The target is an ImmA/IrrE family metallo-endopeptidase from Weissella paramesenteroides. The site is a mostly helical surface, rich in hydrophobic side chains, with charged residues and a tyrosine-bearing loop alongside.

Target sequence: MKLPNEVNVSGINYRVSEVNQIEHDDANWGVTIYETHQIQIKKSLDKERKRQIFIHEVLHAVFFESGYKEHDEEMIDRISTTLAGTLKKQGNSLNYLV

The starting design is a helical minibinder of 85 residues: SEIEELADKLIFEFLDLIAEFLKAHAAAPGPIDEEDIRKTLYSGDDSMEEALQALGKGDMDKARKIFKKMKKKMEKRIKELKAQQ

Computed backbone of the complex, before any changes:
């Protein structure tokens, strides 16, 4: 499963890349860099986790570009887990979600 | 691939709606109503918490119904918040 190369957030294009390590914390699986409009995802994650962390980082960009200085990590985790879980179960029944 | 594209479209549509909802809250007069945001997105009726619980049980039909209701609730709140502007 491949992540998109970019995502538009409130009219701003964020560049998406997979990296070997998030420099400041080995336990970090993703980062949103607001100053240069980048989202970085740890390359070693499996595909289900990459999808979840991608949505998680996009949500950080959404909160930031909407003017929020503080982002509720638990809310972002639950939204990203829920949306990623929807994709996980997308076998032949995906047609019903449209 | 076609199934993944459709699911991605749905997810991005939902993320765009969340962004509009948060922006409408930020633009409304007075302090940001953090309780409305939390209840709508996180822990209220027809919220991500209920959708997550349904997905955890494997109940895709329930999860889809919750997403549909949540979308309608956000659209209504966006309209109401913009009317305060």
């Amino acid at each position: 499963m491949k992540l998109p190369n970019e995502v538009n957030v409130s009219g701003i294009n964020y560049r998406v890349s997979e990296v070997n390590q998030i420099e400041h914390d080995d336990a970090n699986w993703g980062v949103t860099i607001y100053e240069t409009h980048q989202i970085q995802i740890k390359k070693s994650l499996d595909k289900e986790r990459k999808r979840q962390i991608f949505i998680h980082e996009v949500l950080h960009a959404v909160f930031f570009e909407s003017g929020y200085k503080e982002h509720d990590e638990e809310m972002i985790d639950r939204i990203s887990t829920t949306l990623a879980g929807t994709l996980k179960k997308q076998g032949n029944s995906l047609n019903y979600l449209v | 691939s076609e199934i993944e594209e459709l699911a991605d479209k749905l997810i991005f549509e939902f993320l765009d709606l969340i962004a509009e909802f948060l922006k409408a809250h930020a633009a409304a007069p007075g302090p940001i109503d953090e309780e409305d945001i939390r209840k709508t997105l996180y822990s209220g009726d027809d919220s991500m918490e209920e959708a997550l619980q349904a997905l955890g049980k494997g109940d895709m039909d329930k999860a889809r119904k919750i997403f549909k209701k949540m979308k309608k609730k956000m659209e209504k709140r966006i309209k109401e918040l913009k009317a305060q502007q």

Every structure and binding outcome here is a computer prediction rather than a measurement. Each candidate makes a few changes to the baseline, meaning the best binder so far, and is compared with it.

## Candidate 1: A7 and L22

Problem: In binder helix 1, A7 grazes target L87 and L94, while L22 rests on target F63 and Y68, with a backbone hydrogen bond to the latter. After A7→L and L22→S, how well is this binder predicted to bind?

Solution: Probably far less well. No reliable pose emerges. Serine may be too small and polar for those aromatic neighbors, though the bulkier L7 could also contribute.

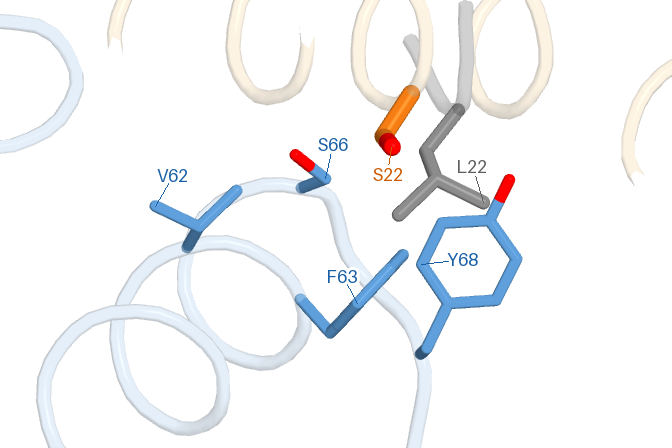
L22→S beside target V62, F63, S66 and Y68, with the old side chain gray, the new one orange and target residues blue. Here and below, any dashes link polar atoms that lie close in one sampled model; the discussion ignores those that don't recur across predictions.

## Candidate 2: K23 and E49

Problem: Binder K23 brushes target S10 and S66, and E49 forms a salt bridge with target R78. Do K23→Y and E49→D help, hurt, or make no difference?

Solution: They look neutral in the prediction, and neither is kept. The tyrosine lies against target S66, and the shorter aspartate still reaches R78, apparently preserving the charge pairing.

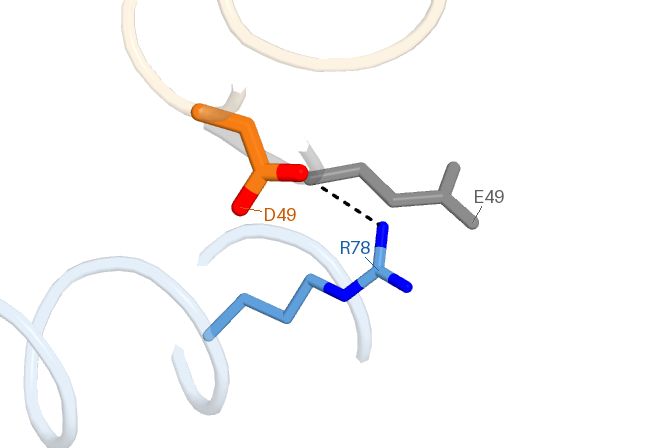
E49→D beside target R78.

## Candidate 3: I3 and E4

Problem: Binder I3 sits against target G91, and E4 skims target M1. Is a variant with I3→L and E4→F predicted to bind more weakly than the baseline, or more strongly?

Solution: Much more weakly, the prediction suggests. With no dependable pose, there are no contacts to explain why.

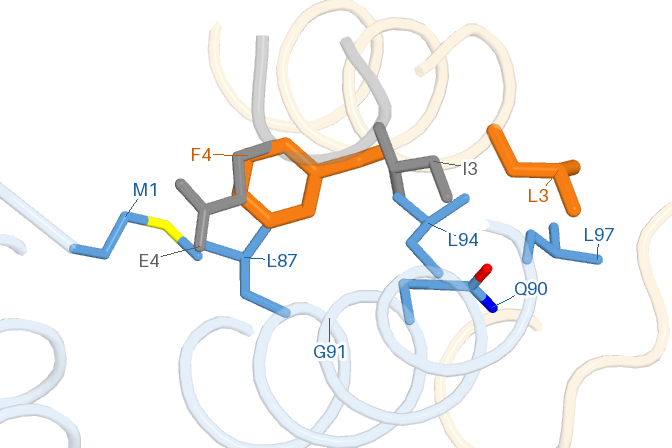
I3→L and E4→F near target M1, L87, Q90, G91 and L94.

## Candidate 4: Y42 and M60

Problem: Y42, in binder helix 2, contacts target E74, M75 and R78. M60, in helix 3, grazes target Q90. Suppose Y42→W and M60→D are introduced. What happens to predicted binding?

Solution: Probably very little, so the baseline stays. Tryptophan keeps only target R78, and aspartate brushes target K89, suggesting that the tyrosine's other contacts are dispensable.

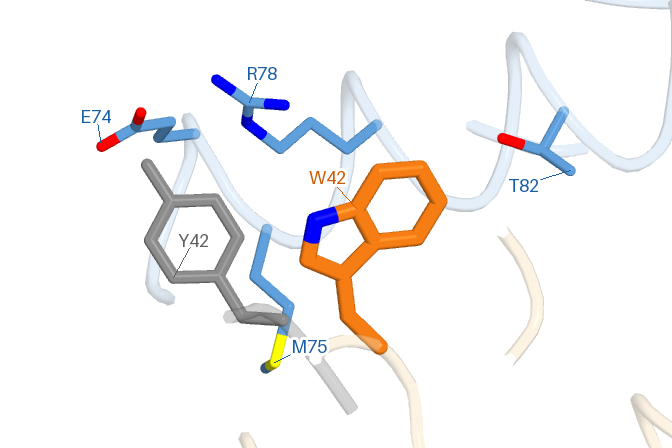
Y42→W with target E74, M75, R78 and T82.

## Candidate 5: L6 and L22

Problem: Binder L6 leans on target L94, and L22 on target F63 and Y68. Is binding impaired by L6→M and L22→V?

Solution: Yes, it is predicted to suffer. Methionine finds no steady partner. Valine contacts target V62, F63 and Y68, but the backbone hydrogen bond to Y68 disappears. Either loss could matter.

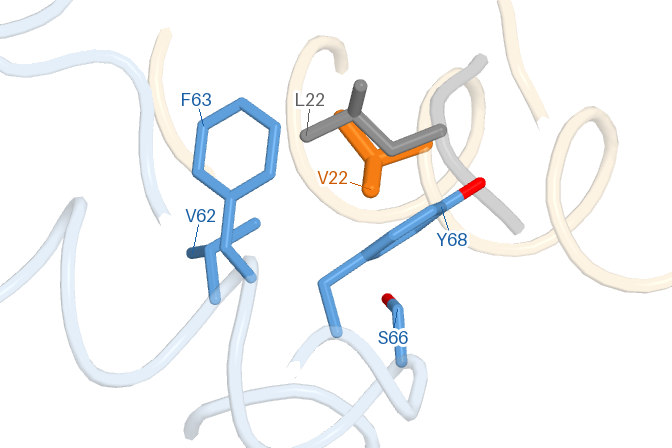
L22→V with target V62, F63, S66 and Y68.

## Candidate 6: E4, A7 and L55

Problem: Binder E4 lightly touches target M1, A7 grazes target L87 and L94, and L55 rests on target T86. How well is the design expected to bind after E4→A, A7→G and L55→I?

Solution: Probably less well than before. Isoleucine adds target T82, but the alanine and glycine offer almost no contact. Glycine's flexibility may also loosen helix 1.

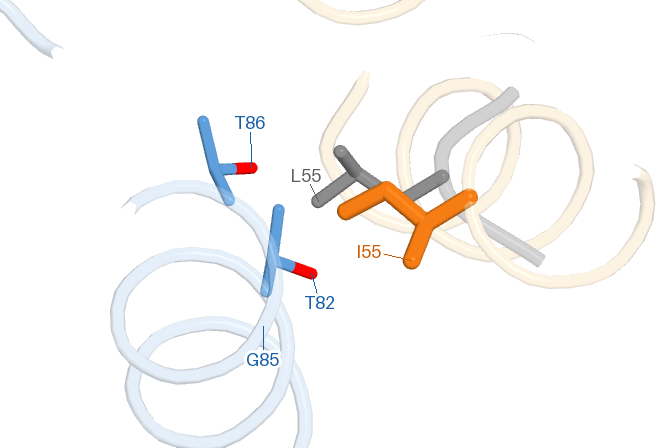
L55→I near target T82, G85 and T86.

## Candidate 7: K57 and K62

Problem: Neither K57 in binder helix 2 nor K62 in helix 3 has a lasting target contact. How would you rate K57→E with K62→E: helpful, harmful, or neutral?

Solution: Helpful, by prediction, and both enter the baseline. E57 only brushes target Q90 and E62 has no steady partner, but binder L55 and G56 gain backbone hydrogen bonds to Q90. Reversing the charges may help this region settle near target K89.

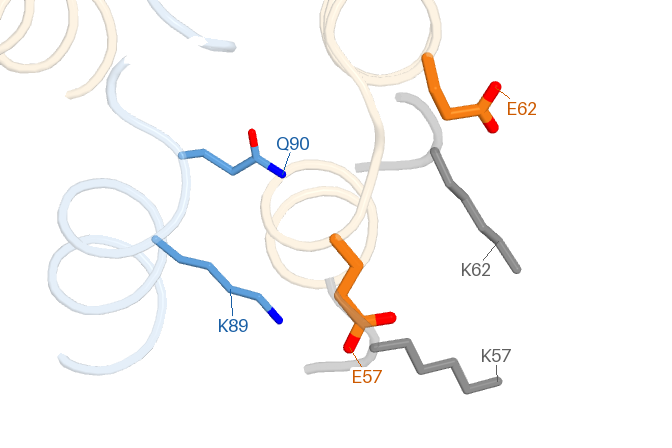
K57→E and K62→E with target K89 and Q90, the old binder overlaid on the new pose.

## Candidate 8: A19 and A26

Problem: Along binder helix 1, A19 meets target V62 and A26 meets target Y68. Would A19→S and A26→K make predicted binding weaker or stronger?

Solution: Stronger, most likely, and both are carried forward. Serine keeps target V62, while lysine lies along target G67 and Y68 and hydrogen bonds to the G67 backbone. Its long chain and polar tip plausibly suit this loop, though neither change is tested alone.

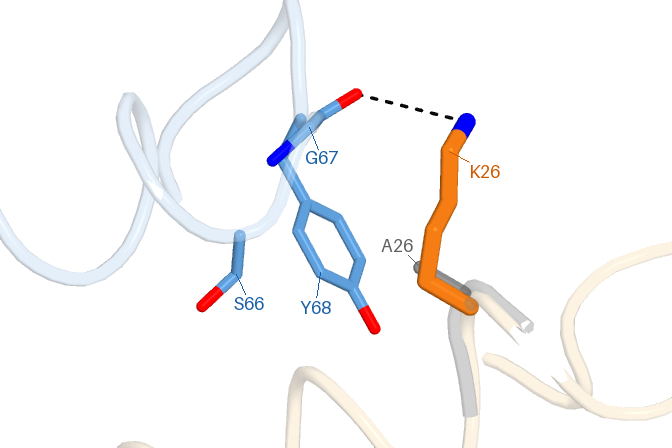
A26→K beside target S66, G67 and Y68.

## Candidate 9: D8 and L41

Problem: Binder D8 contacts target M1, and L41 contacts target M75. What would happen to computed binding with D8→E and L41→F?

Solution: It would probably weaken sharply. Both contacts survive and phenylalanine adds target I79, but binder L6 loses target L94 and N95, and binder F14 loses target L83. The ring may disturb packing elsewhere.

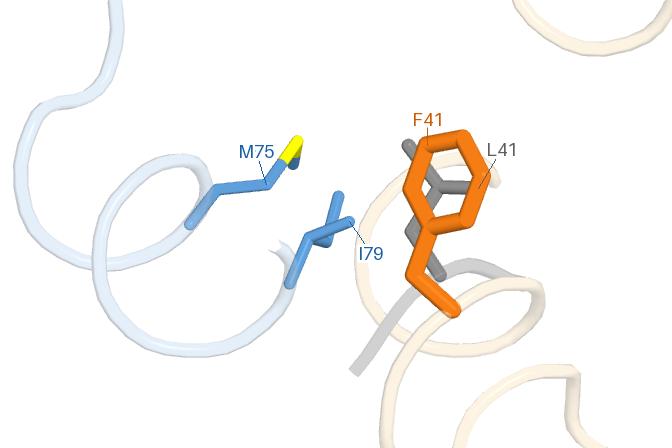
L41→F with target M75 and I79.

## Candidate 10: F12 and S19

Problem: Binder F12 lies against target V7 and F54, and S19 against target V62. Do F12→V and S19→I impair binding?

Solution: Yes, severely, according to the prediction. Valine has no steady contact, while isoleucine reaches target V9, S10 and V62. Binder L15 and I18 both lose target L59, so bulk at position 19 may prop the helix away.

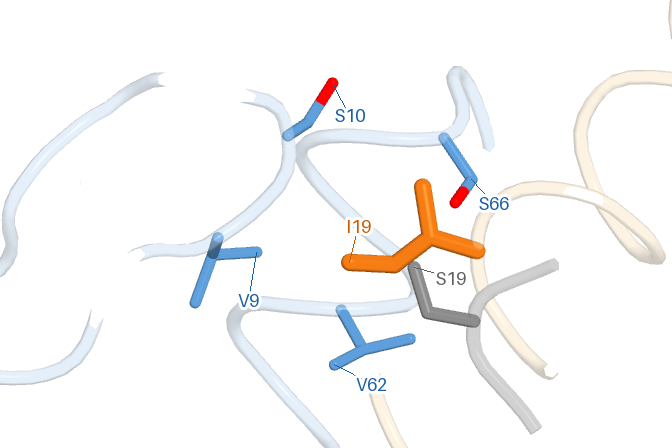
S19→I among target V9, S10, V62 and S66.

## Candidate 11: L22 and L52

Problem: Binder L22 engages target F63 and Y68. Binder L52 contacts target T82 and L83, with a backbone hydrogen bond to T86. After L22→A and L52→F, how well is the design expected to bind?

Solution: Probably less well. The pose shifts, alanine retains only target F63, and phenylalanine sits on target L83 and T86. Both hydrogen bonds go. Leucine's size may fit better at either position.

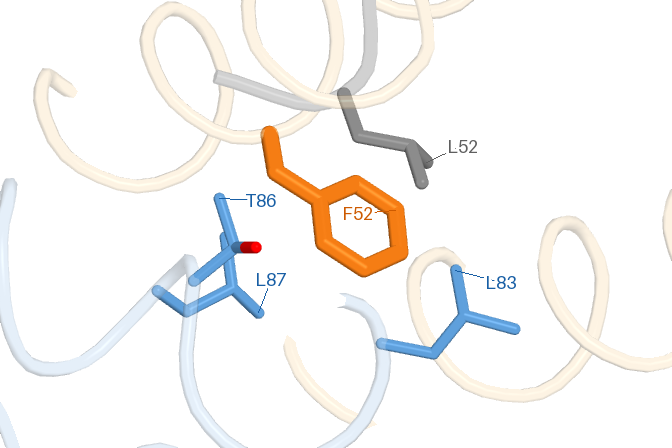
L52→F with target L83, T86 and L87, the old binder overlaid on the new pose.

## Candidate 12: F12 and L41

Problem: Binder F12 touches target V7 and F54, and L41 touches target M75. Are F12→L and L41→I helpful, harmful, or neutral?

Solution: They are predicted to help, and both join the baseline. In a shifted pose, L12 has no steady contact, isoleucine spans target M75 and I79, and binder D45 gains a salt bridge to target R78. Phenylalanine at 41 also reaches I79, so the gain may reflect how the whole binder sits.

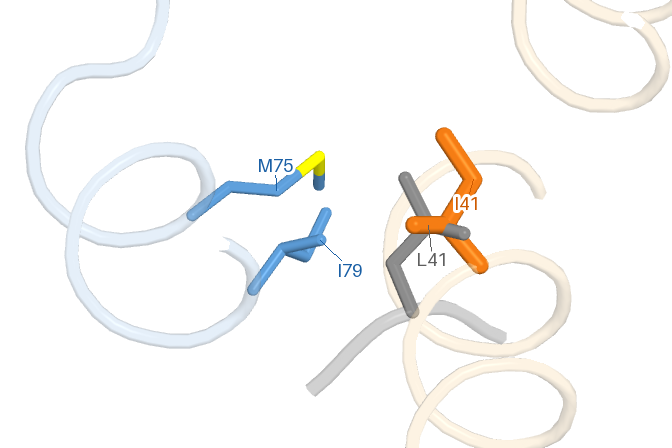
L41→I with target M75 and I79.

## Candidate 13: I32 and L52

Problem: Binder loop residue I32 rests on target Y68, and L52 now on target L83 and T86. Would a variant with I32→L and L52→A be expected to bind more weakly than the baseline, or more strongly?

Solution: More weakly, by prediction. L32 keeps target Y68, but alanine reaches only target T82, and binder D45 loses its salt bridge and hydrogen bond. A smaller residue at 52 may leave helix 2 poorly supported.

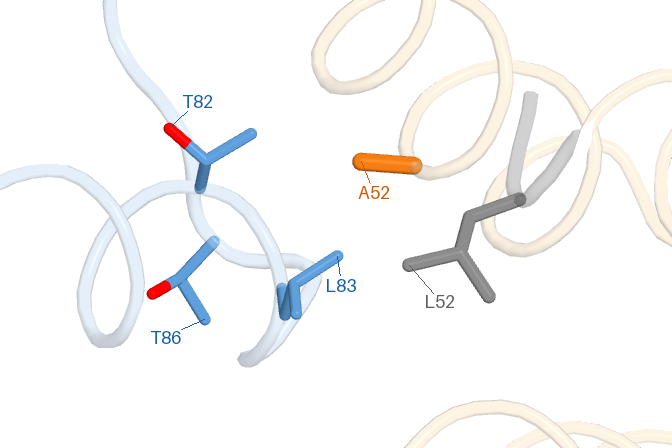
L52→A near target T82, L83 and T86.

## Candidate 14: L22 and E49

Problem: Binder L22 sits on target F63 and Y68, and E49 now on target T82. Suppose L22→A and E49→D go in. How does predicted binding respond?

Solution: It likely drops a great deal. The pose moves and aspartate has no steady contact. Alanine keeps target F63 and the backbone hydrogen bond, but no longer packs against Y68. That loss is the likelier cause, since an earlier baseline tolerates E49→D.

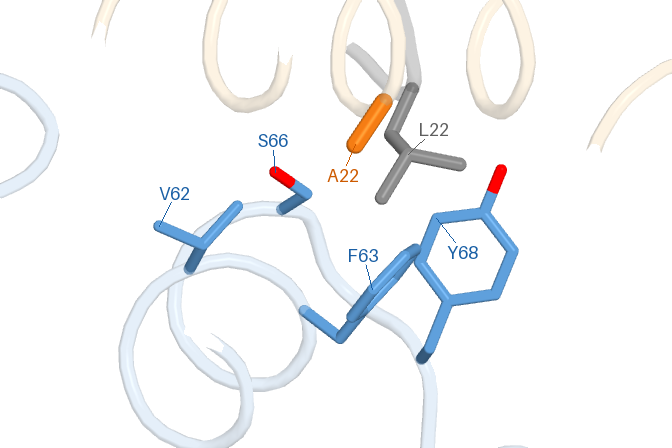
L22→A with target V62, F63, S66 and Y68.

## Candidate 15: E4 and I41

Problem: Binder E4 currently has no stable target contact, while I41 covers target M75 and I79. Is binding impaired by E4→I and I41→T?

Solution: Yes, it is expected to weaken. The pose shifts and I4 picks up target L87 and Q90, but threonine only grazes M75. It may be too small and polar for that hydrophobic patch.

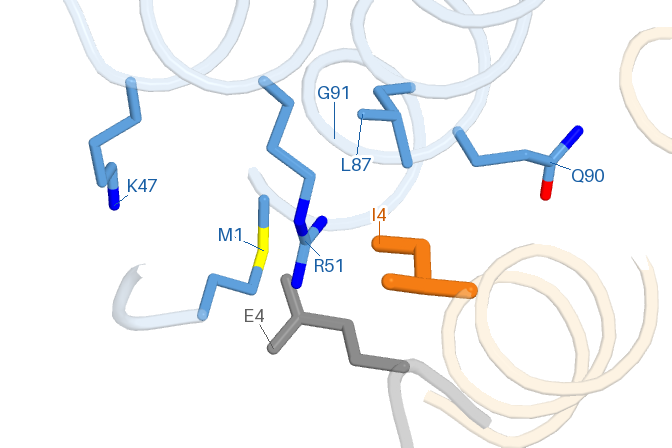
E4→I near target M1, K47, R51, L87 and Q90.

## Candidate 16: I18, I37 and L52

Problem: Binder I18 brushes target L59, V62 and I79; I37 skims target Y68 and M75; and L52 rests on target L83 and T86. How well is the design predicted to bind after I18→F, I37→K and L52→M?

Solution: Probably far less well. Phenylalanine presses against target L59, V62, F63, M75 and I79, lysine stays in light contact, and methionine loses T86. The ring may crowd the interface, but the contacts don't settle the cause.

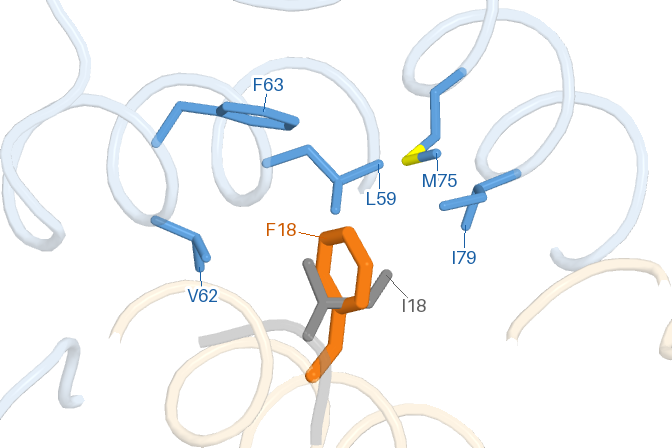
I18→F among target L59, V62, F63, M75 and I79.

## Candidate 17: E20, R38 and D45

Problem: Binder E20 has no steady partner. R38 forms a salt bridge with target D72 and touches M75. Binder D45 pairs with target R78, contacts I79 and hydrogen bonds to T82. Do E20→Q, R38→K and D45→L help, hurt, or neither?

Solution: They help in the prediction, and all are kept. Q20 stays free, K38 retains target M75, and leucine nestles against target R78, I79, T82 and L83. Binder E4 also gains a salt bridge to target R51. Hydrophobic packing plausibly outweighs the lost polar contacts, though no change is isolated.

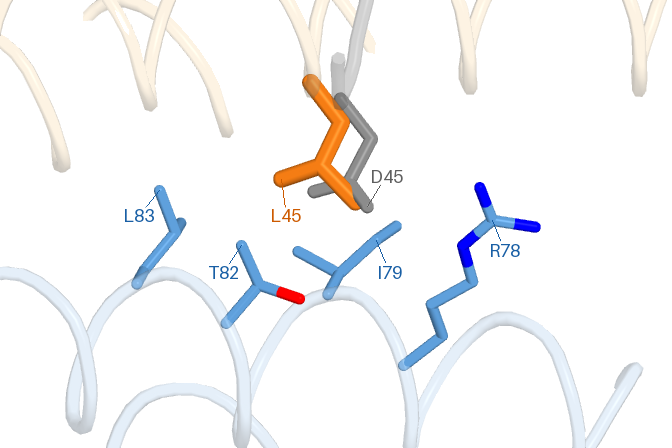
D45→L with target R78, I79, T82 and L83.

## Candidate 18: L12 and K23

Problem: Binder L12 now contacts target M1 and F54, and K23 lies against target S66. Would L12→I and K23→S make predicted binding weaker or stronger?

Solution: Probably neither, and the baseline stands. Isoleucine only grazes target F54, while serine hydrogen bonds to S66, perhaps offsetting the lost packing.

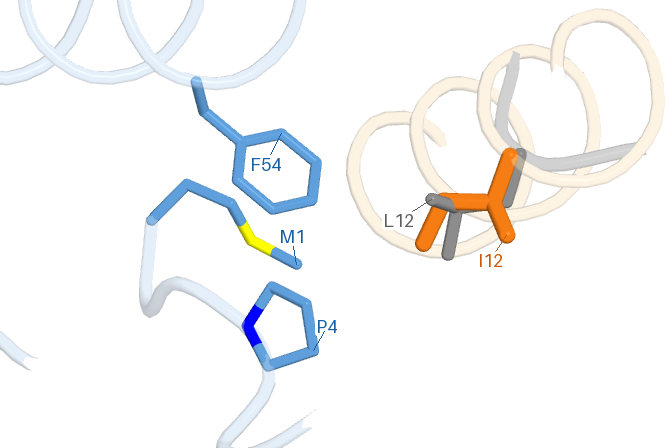
L12→I near target M1, P4 and F54.

## What this target wants

The best design is candidate 17, predicted to bind far better than the start. It carries F12→L, A19→S, E20→Q, A26→K, R38→K, L41→I, D45→L, K57→E and K62→E.

Final sequence: SEIEELADKLILEFLDLISQFLKAHKAAPGPIDEEDIKKTIYSGLDSMEEALQALGEGDMDEARKIFKKMKKKMEKRIKELKAQQ

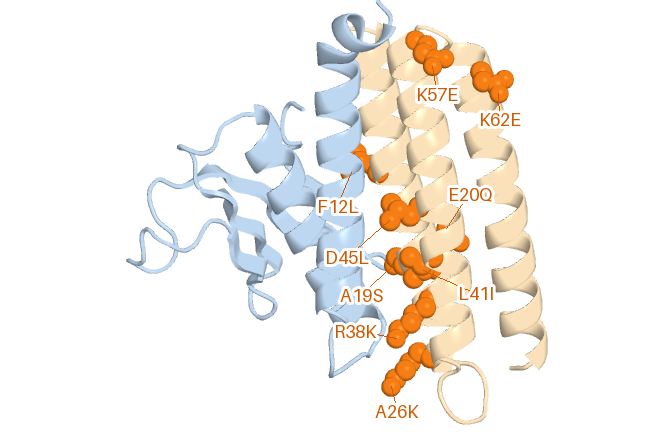
The final complex, with the target pale blue, the binder pale orange and side chains that differ from the start as orange spheres.

The predictions favor a hydrophobic face built from two binder helices. In helix 1, I11, F14, L15 and I18 cover target I55, V58, L59, L83 and L87, while binder L22 meets target F63 and Y68. In helix 2, the medium-sized aliphatic residues I41, L45 and L52 follow the target helix from M75 to L87.

Around that core, the favored design is polar: a small serine at 19, a lysine at 26 reaching the target G67 backbone, and acidic residues at 4 and 8 facing target R51. Binder positions 12, 23 and 42 appear more forgiving.

Because the changes come in groups, lessons about single positions remain inferences. Still, the predictions argue against shrinking binder L22, replacing L52, putting a polar residue at 41, or adding bulk at 18, 19 or 41, even when the larger side chain touches more of the target.